# Editing a nanobody against GreA

The target is transcription elongation factor GreA from Candidatus Jorgensenbacteria.

Target sequence: MGAETGQRKISLGDTVKIKFENGEIKSYTVVSSDKTDPGNGFISDMCPIGRAVIGATAGEKKKYTIHGKETGLEIVEIFKK

Starting nanobody, numbered sequentially along its chain: QVQLVESGGGSVQAGGSLRLSCAASGTISKFYGVGWFRQAPGKEREGVAALSRFDGATYYADSVKGRFTVSLDNAKNTVYLQMNSLKPEDTALYYCAAGRNSLEDPLSPSEYSYWGQGTQVTVSA

This is the structural model for those sequences.
Amino acid sequence: MGAETGQRKISLGDTVKIKFENGEIKSYTVVSSDKTDPGNGFISDMCPIGRAVIGATAGEKKKYTIHGKETGLEIVEIFKK
Amino acid sequence: QVQLVESGGGSVQAGGSLRLSCAASGTISKFYGVGWFRQAPGKEREGVAALSRFDGATYYADSVKGRFTVSLDNAKNTVYLQMNSLKPEDTALYYCAAGRNSLEDPLSPSEYSYWGQGTQVTVSA
Repeated sequence: MGAETGQRKISLGDTVKIKFENGEIKSYTVVSSDKTDPGNGFISDMCPIGRAVIGATAGEKKKYTIHGKETGLEIVEIFKK
Repeated sequence: QVQLVESGGGSVQAGGSLRLSCAASGTISKFYGVGWFRQAPGKEREGVAALSRFDGATYYADSVKGRFTVSLDNAKNTVYLQMNSLKPEDTALYYCAAGRNSLEDPLSPSEYSYWGQGTQVTVSA
């Protein structure tokens, strides 16, 4: 079983399942900037979503800003590396 | 690296439609954003429409909302801009761009590193 119950925090190498405000659910693997491949779901810990999720736990709601617009996301599940 | 080549520009009458294409000659999956920018004579380059891969959302300048649609065909490595209900003020040189940096504002030209040569769109009254 890949996911644990409890307050595991997202760190580099983890994959997160995210629910956006529009209801879409997407998974991202958070990586260092030199390893990004956003079209395949590998995003930097320095991008807006990556910054929002690093250090967070499942069930948390976070906000990020793109084009001056603040938008929400919910961390549905974390898969530790 | 990526090279971007725009096509589909031309002259149309006000109220008309055009579809611009931007063919990418490299792996576009590495980019956080792809989008369209335009520059009219005597004006600064401005963002028109962009697709962000962070959240999968599309972003539009207020002046084109409801009239223009940006899309990406990953299989063809091609970005499109569908332009409907064109107005004379849409006349400009249109550029395709791709951004590799973190995308704080998908409509800001400063966030884009790769640019096409541009395709002219002219809308007559």

All structures and effects on binding described here are computed, and none has been tested by experiment.

## 1. Is binding impaired by D105N?

Yes, it is predicted to be impaired, so the starting design remains the reference, the design on which each new mutant is built. Binder D105, in CDR3, lies against target H67 and hydrogen-bonds to it. With asparagine there, the nanobody cannot be placed reliably. The two side chains have nearly the same shape, which suggests that the carboxylate matters in this starting arrangement.

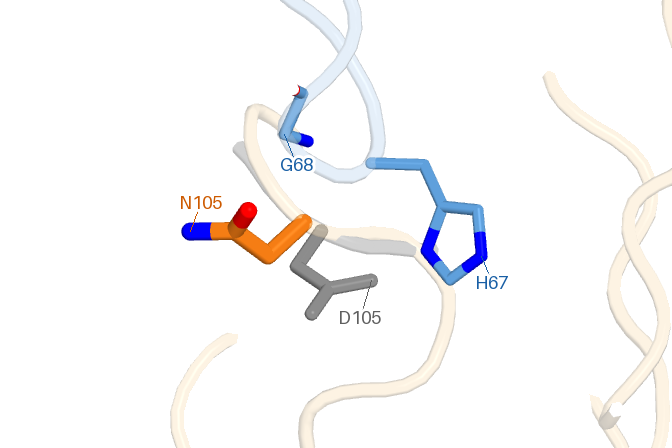
D105N beside target H67 and G68, with the old side chain in gray, the new one in orange and target residues in blue. The close-ups each come from a single predicted structure, whose polar contacts are dashed; the discussion ignores those that don't recur across predictions.

## 2. In what direction, if any, would R53L/F54I/S102V/L107T move binding?

Sharply upward in the prediction, and this mutant becomes the reference. In CDR2, binder I54 keeps the backbone hydrogen bond to target Y28 and the packing on I49 and I66, but trades C47 and P48 for P38 and I43. Binder V102 takes up target P48, while L53 and T107 largely let go of target P38/G39 and H67, respectively.

CDR3 also changes register. Binder E104 loses its salt bridge to target R51 and moves its backbone hydrogen bond from H67 to G68, leaving binder L103 to pair with H67. This mutant alone cannot show which edit is responsible.

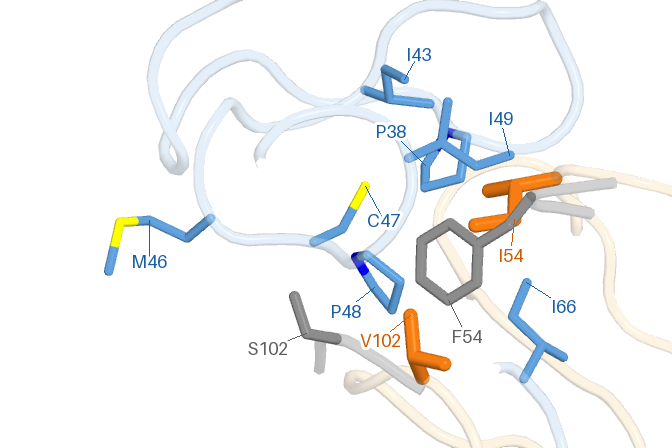
F54I and S102V among target P38, I43, M46, C47, P48, I49 and I66.

## 3. Does T107L improve binding to the target?

No, it makes predicted binding worse, and T107 stays. Restoring leucine to this CDR3 position recovers its contact with target H67, along with the salt bridge from binder E104 to target R51. However, binder I54 leaves target P38, and the backbone bonds to target H67 and G68 disappear. The larger side chain may nudge the nanobody into a poorer fit.

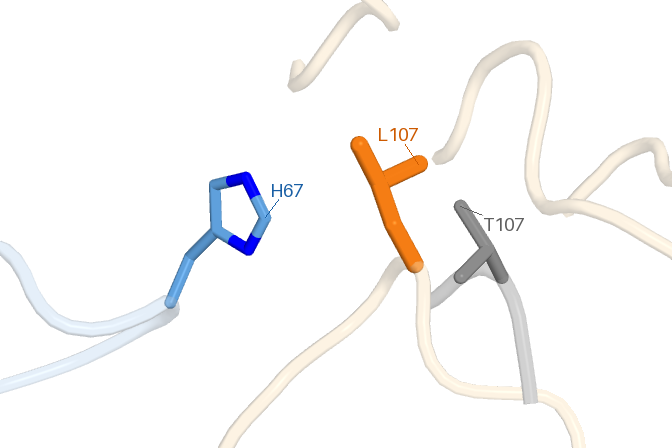
T107L next to target H67.

## 4. Is binding impaired by Y32E/S52D/I54A/D55F?

Yes, severely in the model, which finds no dependable binding position. The reference stands. There, binder Y32 in CDR1 rests on target P38 and C47, I54 fills a hydrophobic patch, D55 hydrogen-bonds to target Y64, and S52 makes only glancing contact. Removing nonpolar bulk while adding acids near this greasy surface is probably costly, though the blame cannot be divided.

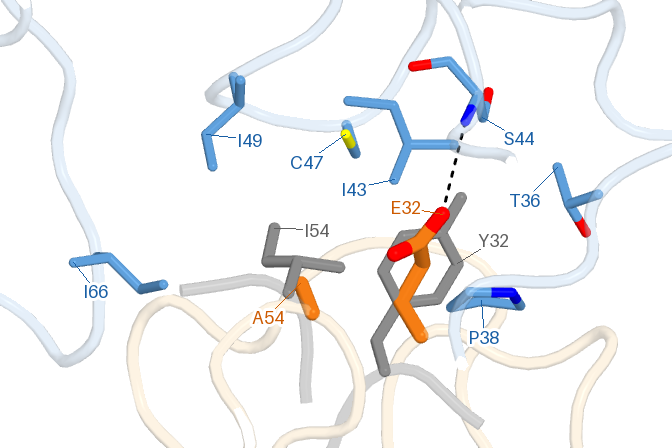
Y32E and I54A with target T36, P38, I43, S44, C47, I49 and I66.

## 5. Which way, if any, would S29Q/S52F/D55Y/A57I move binding?

Far downward, by prediction, so none of these edits is kept. In the reference, binder S29 hydrogen-bonds to target D37, G39 and N40, D55 sits against target F20 and Y64, and S52 and A57 graze target I66 and H67. Every replacement is larger, so crowding is plausible, but the mutant's placement is too uncertain to confirm it.

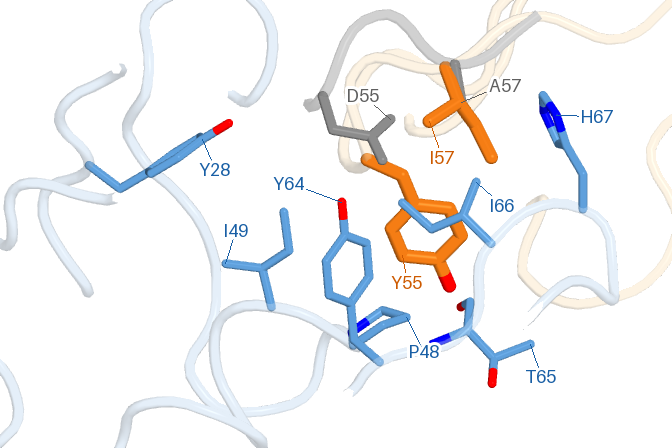
D55Y and A57I, overlaid on the reference pose, near target Y28, P48, I49 and Y64 through H67.

## 6. Does I54V improve binding to the target?

No, predicted binding is much worse, and I54 stays. That binder isoleucine nestles among target P38, I43, I49 and I66. Valine is also branched and hydrophobic, and only one carbon smaller, yet the mutant yields no convincing complex. The patch seems to need the extra reach of isoleucine.

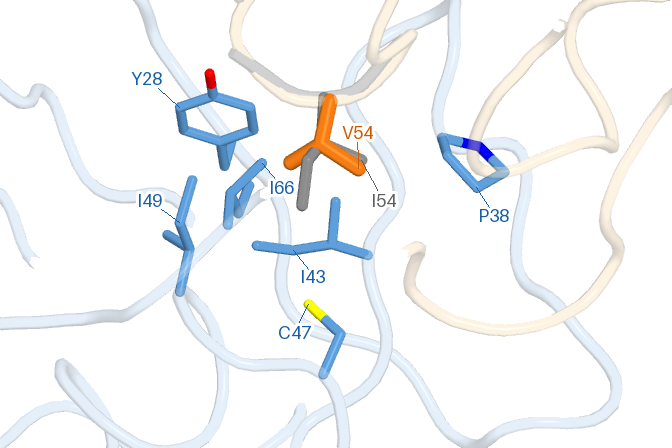
I54V surrounded by target Y28, P38, I43, C47, I49 and I66.

## 7. Is binding impaired by L51R?

No, it is predicted to be roughly preserved, and the reference keeps L51. Either side chain at this CDR2 position only brushes target H67, which probably explains why a new charge is tolerated. Elsewhere, binder K30 gains a hydrogen bond to the backbone of target T36, with no evident benefit.

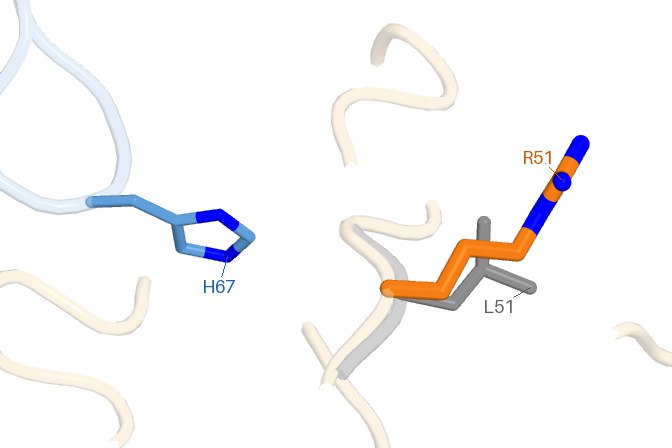
L51R near target H67.

## 8. In what direction, if any, would K30R/F31M/Y32G/P106E move binding?

Steeply downward in the calculation, with no trustworthy pose, so the reference is unchanged. Before the edits, binder K30 leans on target D37, P106 leans on target H67, and F31 is peripheral. Glycine removes the ring of binder Y32, which covers target P38 and C47, and the hydroxyl that can bond to the S44 backbone. That loss is a likely contributor, although it is not isolated here.

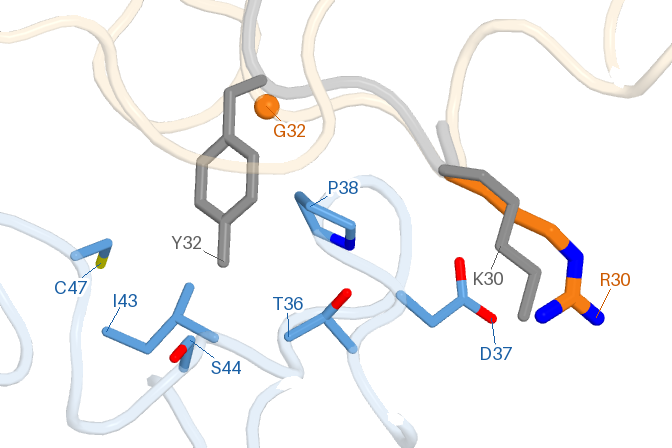
K30R and Y32G with target T36, D37, P38, I43, S44 and C47.

## 9. Does V34I/I54V/D55F/G99E improve binding?

No, modeled binding is far worse, and the edits are dropped. No clear docking position emerges. Binder V34 and G99 have no lasting target contact in the reference, whereas phenylalanine cannot reproduce the hydrogen bond from binder D55 to target Y64. Because I54V is already very damaging alone, this mutant says little about its companions.

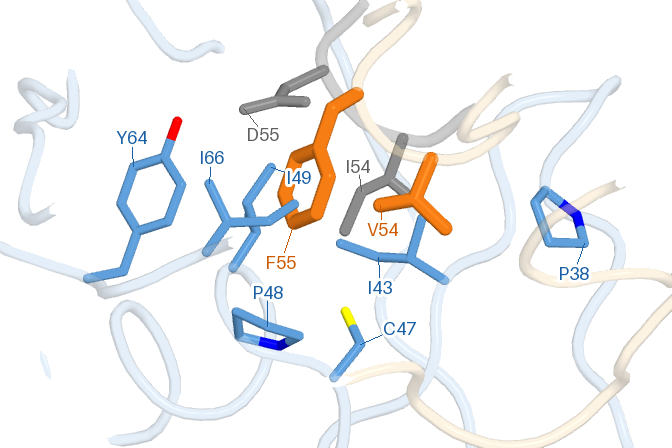
I54V and D55F with target P38, I43, C47, P48, I49, Y64 and I66.

## 10. Is binding impaired by V102R?

Not at all; it is predicted to be greatly enhanced, and this mutant becomes the reference. Binder V102 presses on target P48, while arginine hardly meets it and forms no salt bridge to the target. Binder L103 now covers P48, and binder Y32 adds packing on target I43 and a further hydrogen bond to S44. Binder I54 and D55 give up packing on target I43 and Y64, respectively.

The benefit may therefore be indirect, with the departure of valine letting neighboring residues settle better.

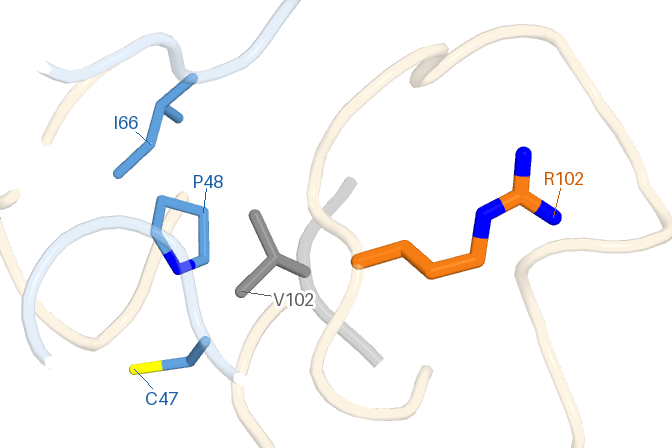
V102R beside target C47, P48 and I66.

## 11. Which way, if any, would T107L move binding with R102 in place?

Downward by a large predicted margin, so T107 is retained. Leucine again reaches target H67, and binder Y59 again meets I66. Despite these and other new contacts, binder I54 loses target P38 and I66, and binder K30 loses target D37. Both T107L mutants separate I54 from P38, suggesting that the local gain comes at the expense of the hydrophobic center.

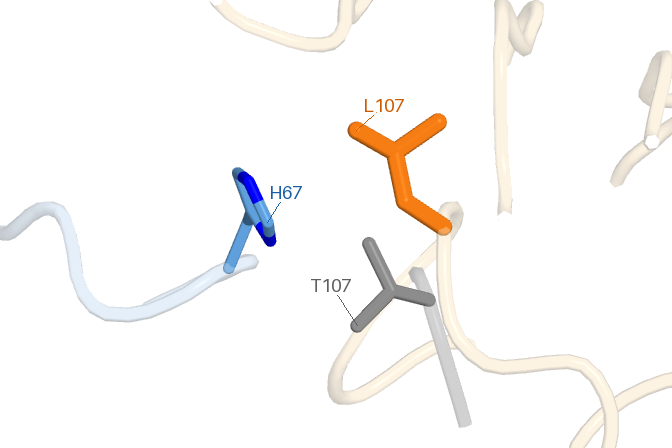
T107L alongside target H67.

## 12. Does I54V/P106F improve binding to the target?

No, it is expected to make binding much worse, and neither edit is carried forward. Binder V54 keeps the backbone bond to target Y28 and lies against Y28 and I43, but lacks isoleucine's contacts with P38, I49 and I66. Binder F106 only skims target H67, where proline packs, and binder L103 comes away from target P48 and I66. This fits the earlier valine result, while the share due to P106F is unknown.

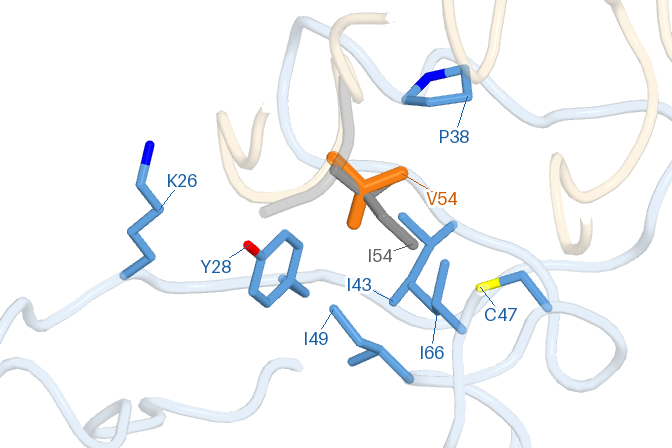
I54V with target K26, Y28, P38, I43, C47, I49 and I66.

## 13. Is binding impaired by Y32D/L53Q/I54F/E104H?

Yes, heavily according to the model, which leaves the complex unresolved. The reference holds. Aspartate is poorly suited to replace the packing of binder Y32 on target P38, I43 and C47, and phenylalanine changes the shape at binder position 54. Binder L53 is marginal and E104 holds target G68 through its backbone, so those edits look less suspect, but none is tested separately.

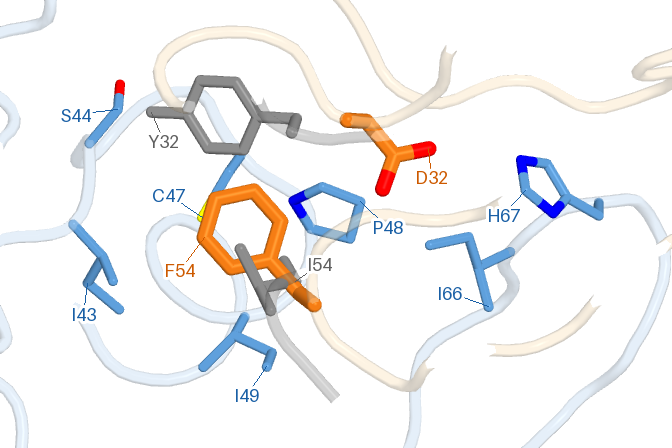
I54F and Y32D with target I43, S44, C47, P48, I49, I66 and H67.

## 14. In what direction, if any, would Y59F/N101D/L103G/P106A move binding?

Downward in the prediction, so the reference stays. Binder F59 and A106 still touch target H67, but D101 lacks asparagine's contact with target C47. Binder G103 preserves the backbone bond to target H67 while surrendering the packing on P48 and I66. The lost side-chain packing is a reasonable explanation, perhaps compounded by a more flexible CDR3.

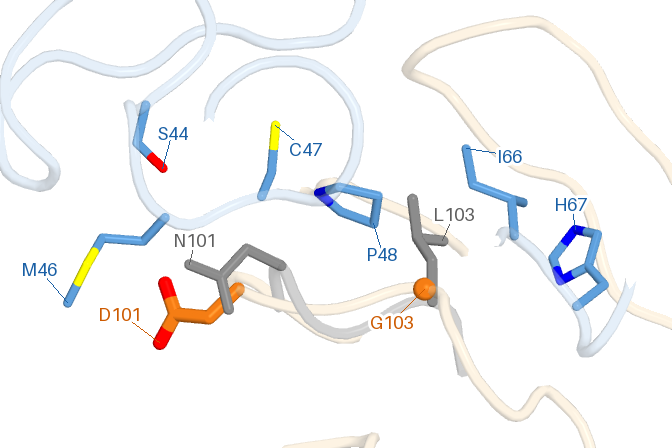
L103G and N101D near target S44, M46, C47, P48, I66 and H67.

## 15. Does I54V/D105N improve binding?

No, computed binding is far worse, and both edits are discarded. In this background, neither aspartate nor asparagine at binder position 105 holds on to the target. Binder V54 again favors target Y28 and I43 over P38, I49 and I66. Binder D55 also loses its hydrogen bond to target Y64, and L103 slips off target P48. Given its effect alone, I54V is the likelier cause.

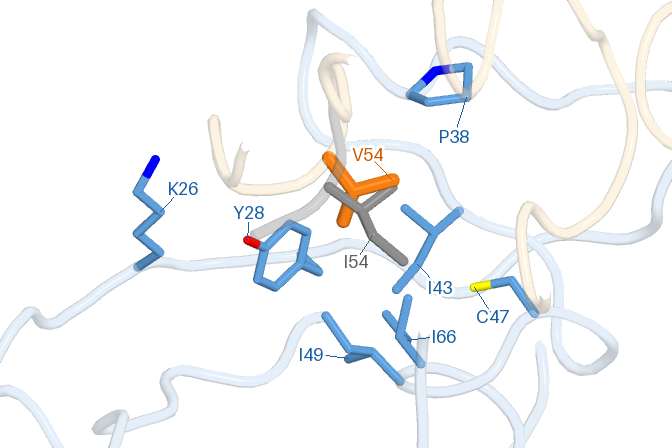
I54V amid target K26, Y28, P38, I43, C47, I49 and I66.

## 16. Is binding impaired by Y59W/R102A?

No, it is predicted to be enhanced, and this mutant becomes the reference. Binder W59, in CDR2, lies against target H67 just as tyrosine does. Binder position 102 exchanges a faint contact with target P48 for a faint one with H67. These contacts do not explain the gain. A broader ring might cover the histidine better, but either edit could be responsible. Arginine itself appears dispensable at 102.

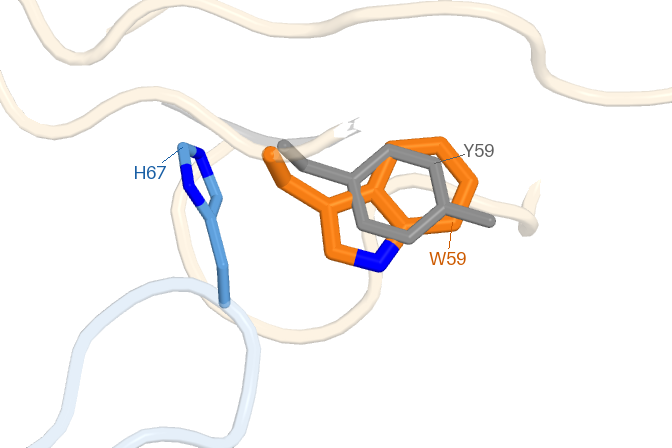
Y59W against target H67.

## 17. Which way, if any, would S29K/D55F move binding?

Strongly downward in the model, with no reliable bound arrangement, so the reference is kept. Binder S29 fits closely against the target loop from D37 to N40, where a long lysine may be hard to accommodate. Phenylalanine might seem a good partner for target F20 and Y64, but it forfeits the hydrogen bond that binder D55 makes to Y64. Either edit could account for the drop.

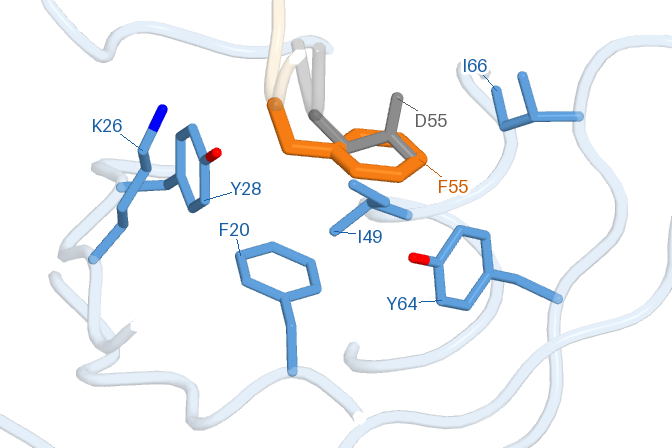
D55F with target F20, K26, Y28, I49, Y64 and I66.

## Which design comes out best?

Mutant 16 does, with far better predicted binding than the starting nanobody and a confidently modeled interface. Relative to the start, it carries R53L/F54I/Y59W/S102A/L107T.

Final sequence: QVQLVESGGGSVQAGGSLRLSCAASGTISKFYGVGWFRQAPGKEREGVAALSLIDGATWYADSVKGRFTVSLDNAKNTVYLQMNSLKPEDTALYYCAAGRNALEDPTSPSEYSYWGQGTQVTVSA

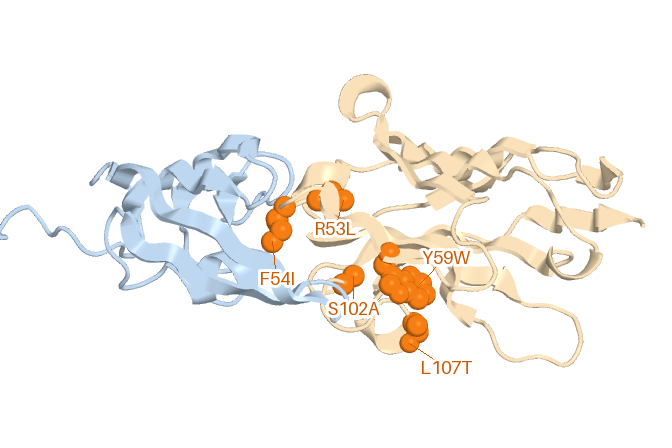
The whole final complex, with the target in pale blue, the binder in pale orange and side chains that differ from the start as orange spheres.

## What does this target want from a binder?

The predictions favor a closely fitted hydrophobic center. Binder I54 lies on target P38, I49 and I66, binder L103 spans target P48 and I66, and binder Y32 covers target P38, I43 and C47 while hydrogen-bonding to S44. The evidence is most direct for isoleucine over valine at 54, since Y32 and L103 change only alongside other residues.

Around that center, the favored designs keep a small polar S29 against the target's D37 to N40 loop and a hydrogen-bonding D55 at target Y64, again supported only by combined edits. Binder W59 and P106 rest on target H67, while the backbones of binder L103 and E104 pair with target H67 and G68.

Some binder positions do better in the predictions with little target contact: threonine is preferred to leucine at 107, and the best designs have arginine or alanine in place of valine at 102. The models argue against shortening I54, against combinations that strip Y32 or L103 or put an aromatic ring at 55, and against adding contacts at the rim that disturb the packing at the center.